Side-chain substitutions in a nanobody against an archaeal DUF2203 protein

The starting design is a 113-residue nanobody that lies across the helices and a connecting loop of a DUF2203 domain-containing protein from Archaea. The structures here are computed, so read every effect on binding as a prediction, with no measurement behind it.

Target sequence: MTRVYFSVQEANDLIKKIKPQVDKLFELNEQLHLLDNTKIEFDDDSTKSFLLEVELNKNFHEKNVELYTLLGDLIEQGCIVRDLDKMEINFYSKHDKKEILLCWKPSEEQILYWHYLGEDPEKKKSVKQLREEKIDALKKLV

Starting nanobody: QVQLQESGGGLVQAGGSLRLSCAASGNISGLNILGWYRQAPGKEREFVAAINIAGGKAYADSVKGRFTISRDNAKNTVYLQMNSLKPEDTAVYYCASGFLTYWGQGTQVTVSS

The two are predicted to dock like this:
């Protein structure tokens, strides 16, 4: 599998394009939780209740197909979706010759955070740190 | 395109009863399943009951035997009769249709001990 690496700006440009797809992905995930019938009891009228069960199950499967279709399309564009319930999208990037993950939530207008690949996502760092270090590196080349 | 209007919420003592109504209007062709969902403070929205146009019914296990869903197809209105209410039933109750595409504004139900 060949990884695609994004700069912060490239990821910011992409999230503007894909935000409607990402919003729909997380909407479908929430709907699937509501349609999960593991705690749903159908009434004793077997004919009418069976029809209702078929209708709900059909829609559940249709939403699952739509969700995996959107997920596949987003993965092909470079998105990493590790947990649909946390509503976070990641992108591979590099910092100081090491692999990092850029972190974006759809509620945010741009990429704000990152962490090294394999680190605890709760220890994420601000992208302002990346900009400052890049500026410092460019000053050393002058 | 579809409008859902809930009514009938309010404050009631534990053990009491309430009847919620949801009237559907607008482009309602193809609306088959109407349902009730609820959201308590600090909790995720959850399923309560659903009914299809043929009158098939489903309930969350936590409300079966206490709540009854019914509909009047001529009026495009769904009802939720809530009996033996408990403080745990306190929530905003939402009407939904179109497989969760259309939602009402919600009606508050508060059950005091």
């Amino acid at each position: 599998m060949t990884r695609v690496y994004f700069s912060v700006q490239e990821a910011n440009d992409l999230i503007k394009k894909i935000k409607p797809q990402v919003d729909k992905l997380f909407e479908l995930n929430e709907q699937l939780h509501l349609l999960d019938n593991t705690k749903i009891e159908f009434d004793d009228d077997s004919t009418k209740s069976f029809l209702l069960e078929v209708e709900l199950n059909k829609n559940f499967h249709e939403k699952n197909v739509e969700l995996y279709t959107l997920l596949g399309d987003l993965i092909e564009q470079g998105c990493i979706v590790r947990d649909l319930d946390k509503m976070e999208i990641n992108f591979y990037s590099k910092h100081d010759k090491k692999e990092i993950l850029l972190c974006w939530k759809p509620s945010e207008e741009q990429i704000l955070y990152w962490h090294y690949l394999g680190e605890d996502p709760e220890k994420k760092k601000s992208v302002k740190q990346l900009r400052e270090e890049k500026i410092d590196a460019l000053k050393k080349l002058v | 395109q579809v409008q859902l209007q809930e009514s009938g919420g309010g404050l009631v003592q534990a053990g009491g009863s309430l009847r919620l109504s949801c009237a559907a209007s607008g482009n309602i062709s193809g609306l088959n399943i109407l349902g009730w969902y609820r959201q308590a403070p600090g909790k995720e929205r959850e399923f309560v009951a659903a009914i299809n146009i043929a009158g098939g019914k489903a309930y969350a296990d936590s409300v079966k035997g206490r709540f009854t869903i019914s509909r009047d197809n001529a009026k495009n209105t769904v009802y939720l009769q809530m009996n033996s209410l408990k403080p745990e039933d306190t929530a905003v109750y939402y009407c939904a249709s179109g497989f969760l595409t259309y939602w009402g504004q919600g009606t508050q139900v508060t059950v005091s001990s």

Numbering runs sequentially along each chain, without an antibody scheme. Binder K57, Y59 and D61 form backbone hydrogen bonds with D43, E41 and K39 in the target loop. On the target helices, binder N32 and N52 hydrogen-bond to E55, while I33 packs against L52, E55 and L56. CDR3 residues F99 and L100 cover another helical patch, and the framework adds packing on target L34 and I40. Each round modifies the incumbent, meaning the best design so far, and is compared with it.

Round 1 is N32K/K57Q. N32 in CDR1 hydrogen-bonds to target E55, and K57 in CDR2 pairs with and packs against target D43. The predicted effect is neutral, and the starting design stays. K32 only brushes E55 despite its opposite charge, while Q57 keeps the D43 contacts. A backbone hydrogen bond needs no particular side chain, which probably explains the tolerance at 57.

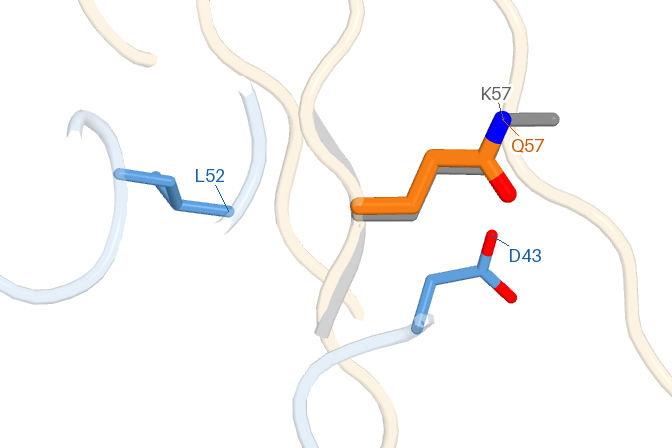
K57Q beside target D43 and L52, with the old side chain gray, the new one orange and target residues blue. In every panel, a dashed line is a polar contact in that particular model; the description keeps to bonds found in a majority of the models.

Round 2 tries I33A/A50R. I33 in CDR1 rests on target L52, E55 and L56, and A50 in CDR2 grazes L52. The predicted effect is strongly negative. No reliable pose emerges, so there are no new contacts to read. Removing hydrophobic bulk and placing a long, charged side chain near a leucine could each be costly.

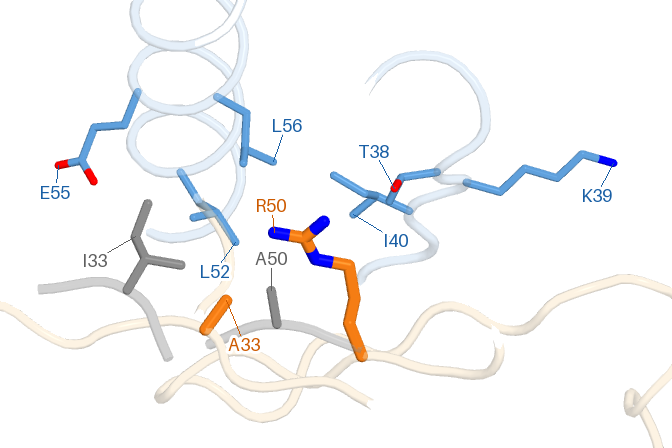
I33A and A50R near target I40, L52, E55 and L56.

In round 3, G55S/L100F changes a CDR2 glycine at the edge of target K48 and the CDR3 leucine that covers target Q31, L34 and L35. The predicted effect is negligible, so neither is kept. S55 stays peripheral, and F100 holds the same patch while reaching target K63. There seems to be room for a ring, but no evident reward.

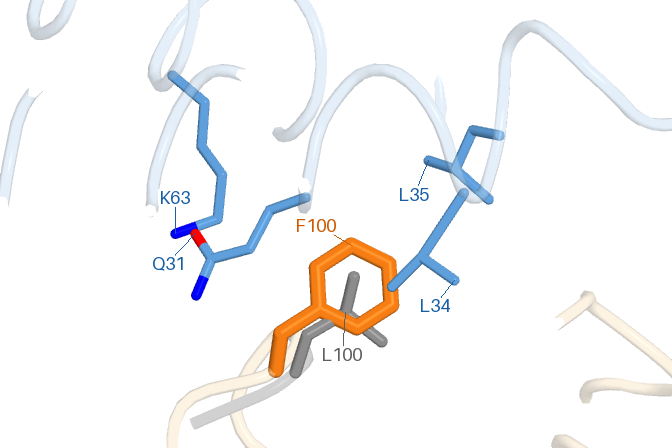
L100F with target Q31, L34, L35 and K63.

Round 4, N52Y/G56D, stays within CDR2. N52 packs on target L52 and hydrogen-bonds to E55, while G56 lies lightly against target K48, S49 and L52. Here the predicted effect is large and negative, and the complex cannot be placed with confidence. Tyrosine may disrupt the polar contact, or aspartate may crowd a spot suited to glycine.

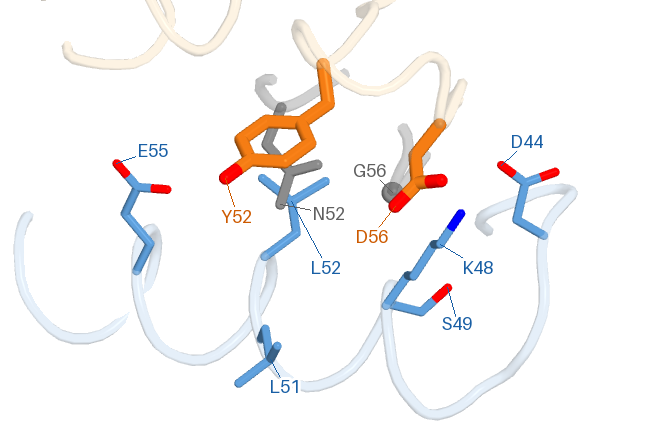
N52Y and G56D near target K48, S49, L52 and E55.

Round 5 pairs the same glycine with CDR2's Y59, whose backbone bonds to target E41, in G56S/Y59M. The predicted effect is sharply negative, again without a trustworthy pose. Methionine can make the same backbone bond in principle, so I suspect that even serine fits poorly at 56, though the pair does not prove it.

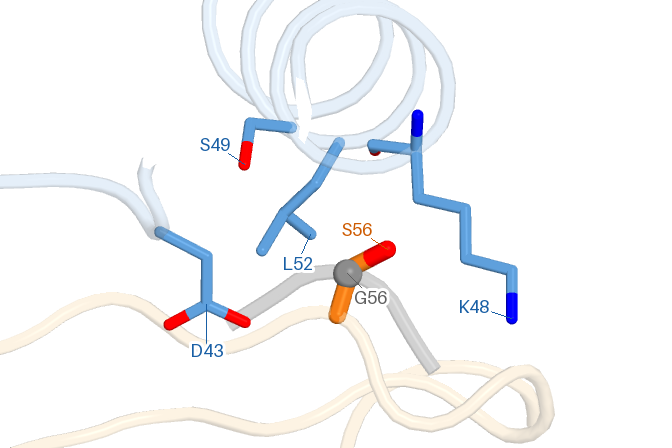
G56S beside target D43, K48, S49 and L52.

Round 6 is A54G/Y59R. A54 in CDR2 skims target K48, and Y59 supplies the backbone link to target E41. The predicted effect is about nil, leaving the incumbent in place. G54 remains marginal. R59 keeps the link, adds a hydrogen bond to the E41 backbone and forms a salt bridge with target D43. Binder K64 loses its hold on the same loop, however, which may cancel the gain.

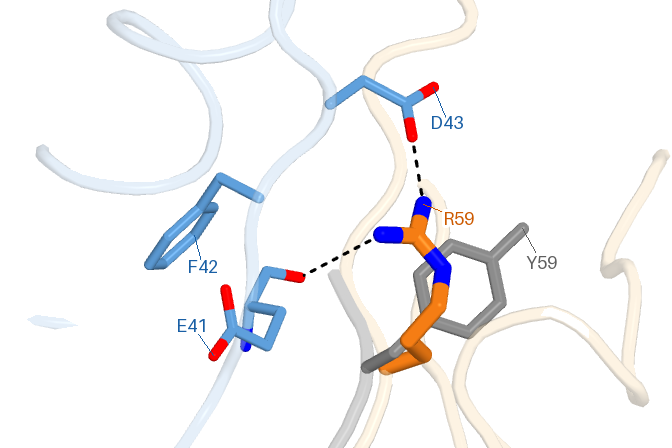
Y59R with target E41, F42 and D43.

Round 7 brings G55R/Y59F, replacing the glycine near target K48 and the tyrosine paired with target E41. Once more the predicted effect is neutral, and neither is adopted. R55 hardly engages K48, and F59 preserves the backbone bond. The tyrosine hydroxyl appears dispensable.

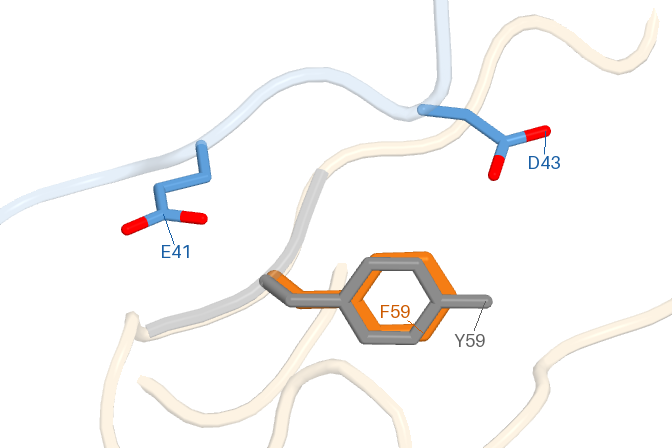
Y59F next to target E41 and D43.

Round 8 tests A58G/L100V. A58 in CDR2 packs on target F42, and L100 sits on target Q31, L34 and L35. The predicted effect is positive, and this becomes the incumbent. G58 lies lightly along target I40 through D43 and L52. V100 retains the leucine's patch, reaches target K63 and adds a backbone hydrogen bond to Q31. In the framework, Y37 now hydrogen-bonds to target T38, and F47 packs on T38 and K39, although binder I33 loses some packing. Smaller side chains may let the surfaces settle closer, but the credit belongs to the pair.

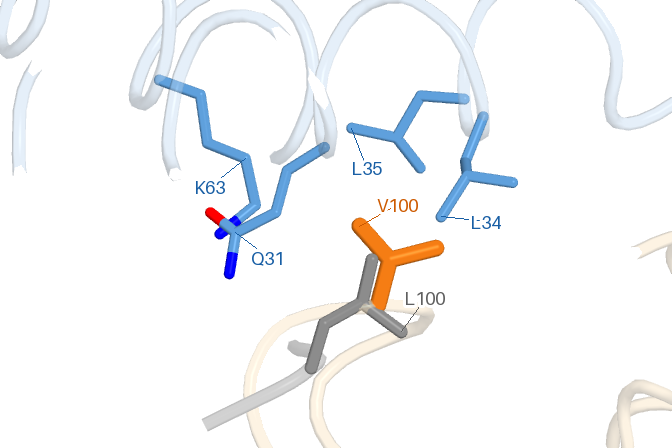
L100V among target Q31, L34, L35 and K63.

Round 9 applies A54Q/G98D to that design. A54 just reaches target K48 and L51, and G98 in CDR3 makes a backbone hydrogen bond to target N59. The predicted effect is positive, so both substitutions are carried forward. Q54 is long enough to pack on L51. D98 keeps the backbone bond and adds a side-chain bond to N59, whose amide is a natural donor for a carboxylate. Either contact, or both, could account for the gain.

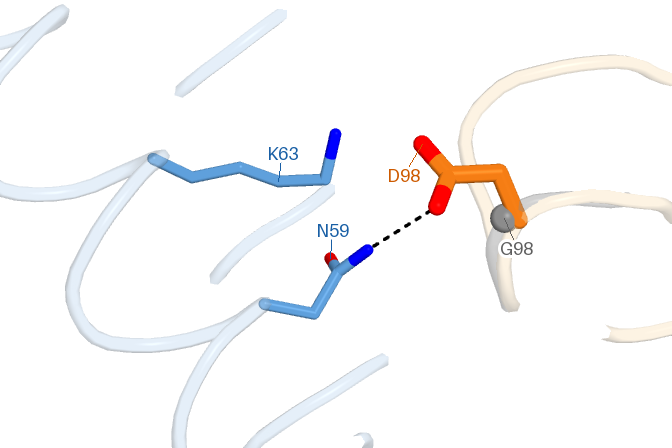
G98D with target N59 and K63.

Round 10 is I33F/T101I. I33 now packs on target L52 and E55, and T101 in CDR3 hydrogen-bonds to target K63. The predicted effect is strongly negative. F33 reaches target I40, L52 and L56, but I101 has no hydroxyl to offer K63. The bonds from binder N32 to target E55 and binder D98 to target N59 also disappear, suggesting that extra hydrophobic contact comes at the expense of polar anchors.

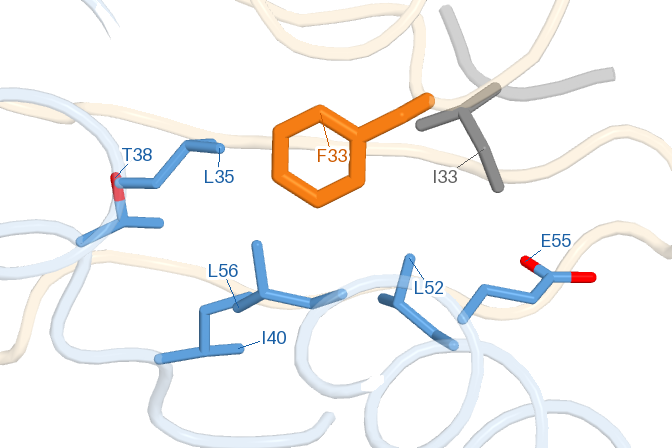
I33F near target I40, L52, E55 and L56.

Round 11, N52E/G55R, alters the glycine near target K48 and an asparagine that packs on target L52 and bonds to E55 and the K48 backbone. The predicted effect is negative. The pose shifts, E52 keeps only the L52 packing, and R55 finds no lasting partner. Since G55R was tolerated earlier, glutamate is the likelier culprit: it cannot donate those hydrogen bonds and brings negative charge toward E55.

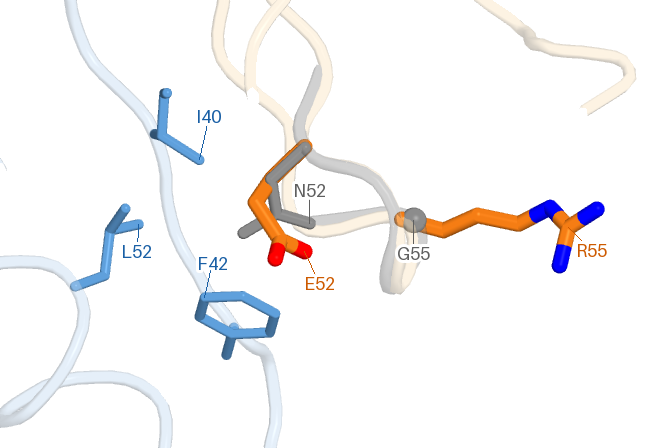
N52E and G55R with target I40, F42 and L52, the old binder overlaid on the new pose.

Round 12 makes K57S/G58T, where K57 pairs with target D43 and G58 skims the target loop. A large negative effect is predicted. T58 packs on target I40, F42 and L52 and bonds to the E41 backbone, yet the backbone pairing at binder 57 and 59 is gone. A branched side chain may wedge the two chains apart.

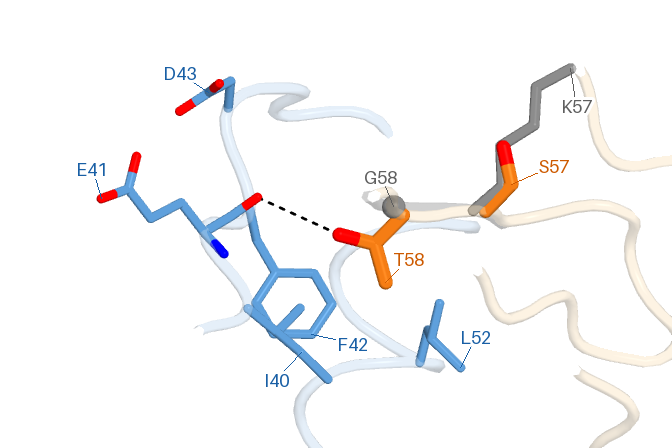
K57S and G58T along target I40, E41, F42, D43 and L52.

In round 13, N32Y/G58T combines that substitution at the loop-facing glycine with one at the asparagine bonded to target E55. The predicted effect is again heavily negative. Y32 has no stable contact, and T58 packs on target F42 and L52. The bonds to target D43 and E41 vanish even with K57 retained, strengthening the suspicion against threonine.

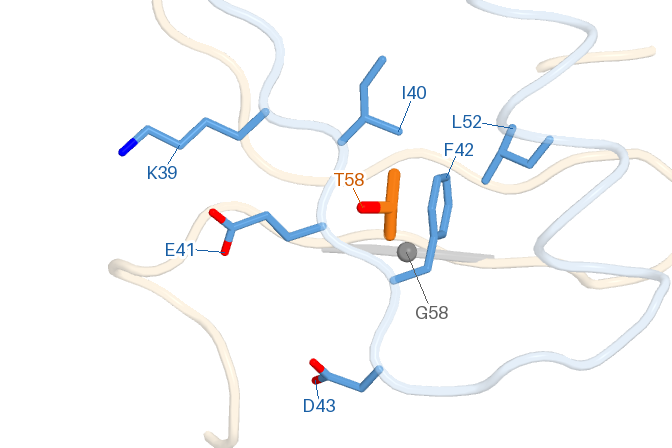
G58T beside target I40, E41, F42, D43 and L52.

Round 14 is G56K/F99W. G56 grazes target K48, S49 and L52, while F99 in CDR3 now spans target L35, L52, E55, L56 and N59. The predicted effect is far into the negative. K56 presses against the similarly charged K48, and binder N52 loses its bond to that residue's backbone. W99 reaches target I40 but gives up L52 and E55. Either could hurt, though aspartate, serine and lysine at 56 have now all accompanied steep declines.

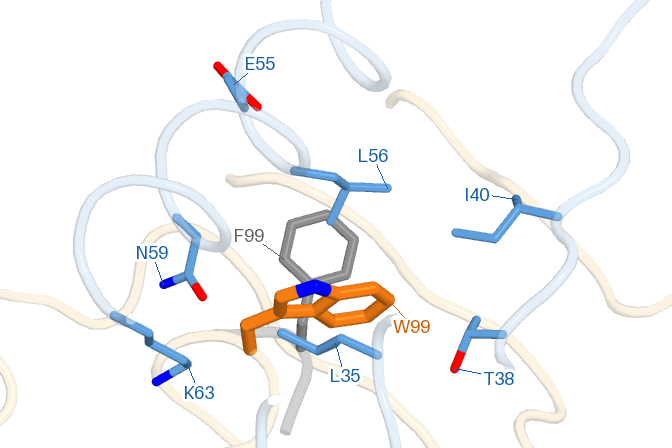
F99W among target L35, I40, E55, L56 and N59.

Round 15 tries I33N/N52Y. Both original residues contact target L52 and E55, and N52 also bonds to the target K48 backbone. The predicted effect is negative. N33 makes only glancing contact, and Y52 packs on target L51, L52 and E55 without the asparagine's hydrogen bonds. Binder N32 also lets go of E55. Reversing the hydrophobic and polar roles of these positions seems to suit the helix poorly.

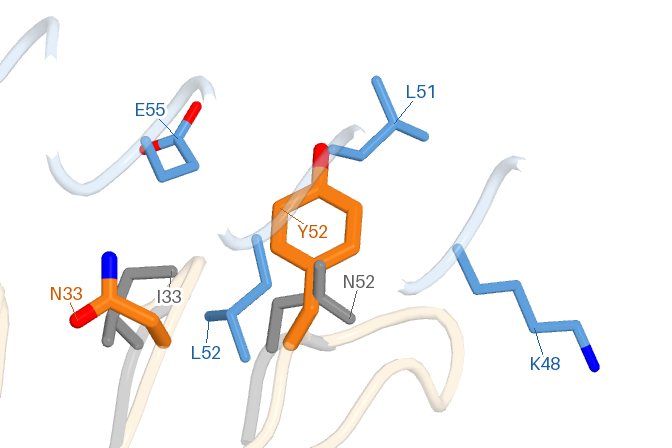
I33N and N52Y near target K48, L51, L52 and E55.

Round 16, G58A/D98G, restores starting residues at the glycine along the target loop and the aspartate bonded to target N59. The predicted effect is strongly negative. A58 packs on target F42 again, G98 loses steady contact, and binder Y37 no longer bonds to target T38. This supports the value of G58, D98 or both, without separating them.

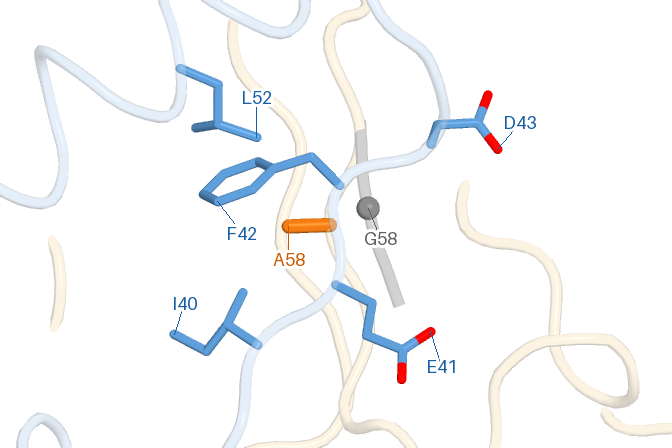
G58A with target I40, E41, F42, D43 and L52.

Round 17 is Q54E/D98M. Q54 rests on target L51, and D98 hydrogen-bonds to target N59. The predicted effect is negative by a wide margin. E54 sits near the like charge of target E55, while M98 trades the N59 bonds for packing on target L56. Repulsion and the lost polar anchor are both plausible causes.

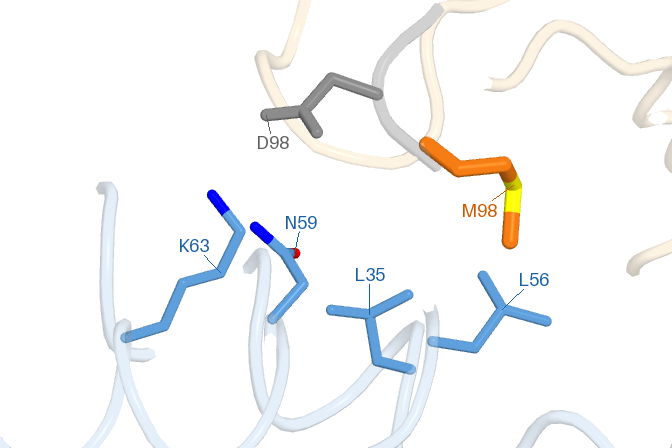
D98M near target L35, L56, N59 and K63.

Round 18 tests G58N/Y59F, at the glycine skimming the target loop and the tyrosine paired with target E41. The predicted effect is strongly negative. N58 packs on target I40, F59 loses steady contact, and binder N52 loses its hydrogen bonds. Y59F was tolerated in round 7, so the added bulk at 58 is the more likely cause.

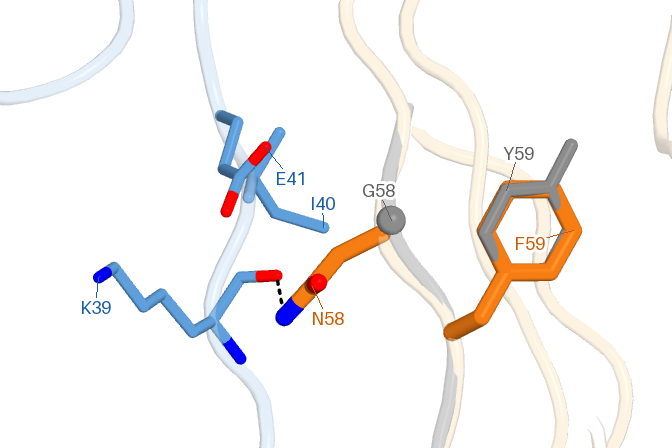
G58N and Y59F with target K39, I40 and E41, the old binder overlaid on the new pose.

The best design overall comes from round 9 and carries A54Q/A58G/G98D/L100V. Relative to the start, the predicted effect is large and positive, and the interface is modeled with confidence.

Final nanobody: QVQLQESGGGLVQAGGSLRLSCAASGNISGLNILGWYRQAPGKEREFVAAINIQGGKGYADSVKGRFTISRDNAKNTVYLQMNSLKPEDTAVYYCASDFVTYWGQGTQVTVSS

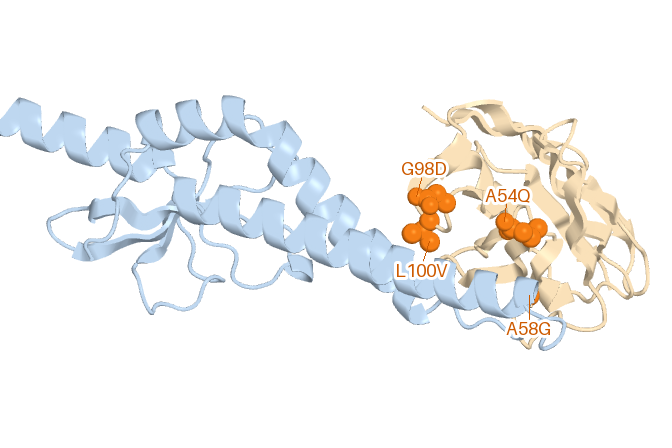
The final complex, with the target pale blue, the binder pale orange and side chains that differ from the start as orange spheres.

For this target, the predictions favor backbone pairing from binder 57 and 59 to target D43 and E41, with some freedom in those side chains and glycine between them. Glycine also looks safest at binder 56, whereas 55 is more permissive. On the helices, they favor hydrophobic packing from binder I33, F99 and V100, with Q54 resting on target L51 and framework F47 and W103 covering target I40 and L34. The preferred polar partners are binder N52, and less critically N32, for target E55, along with binder D98 for target N59, Y37 for target T38 and T101 for target K63.

The changes to avoid, bearing in mind that all were tested in pairs, are added bulk at binder 56 or 58, acidic residues at 52 or 54 near target E55, and larger hydrophobic side chains that gain packing at the cost of these hydrogen bonds.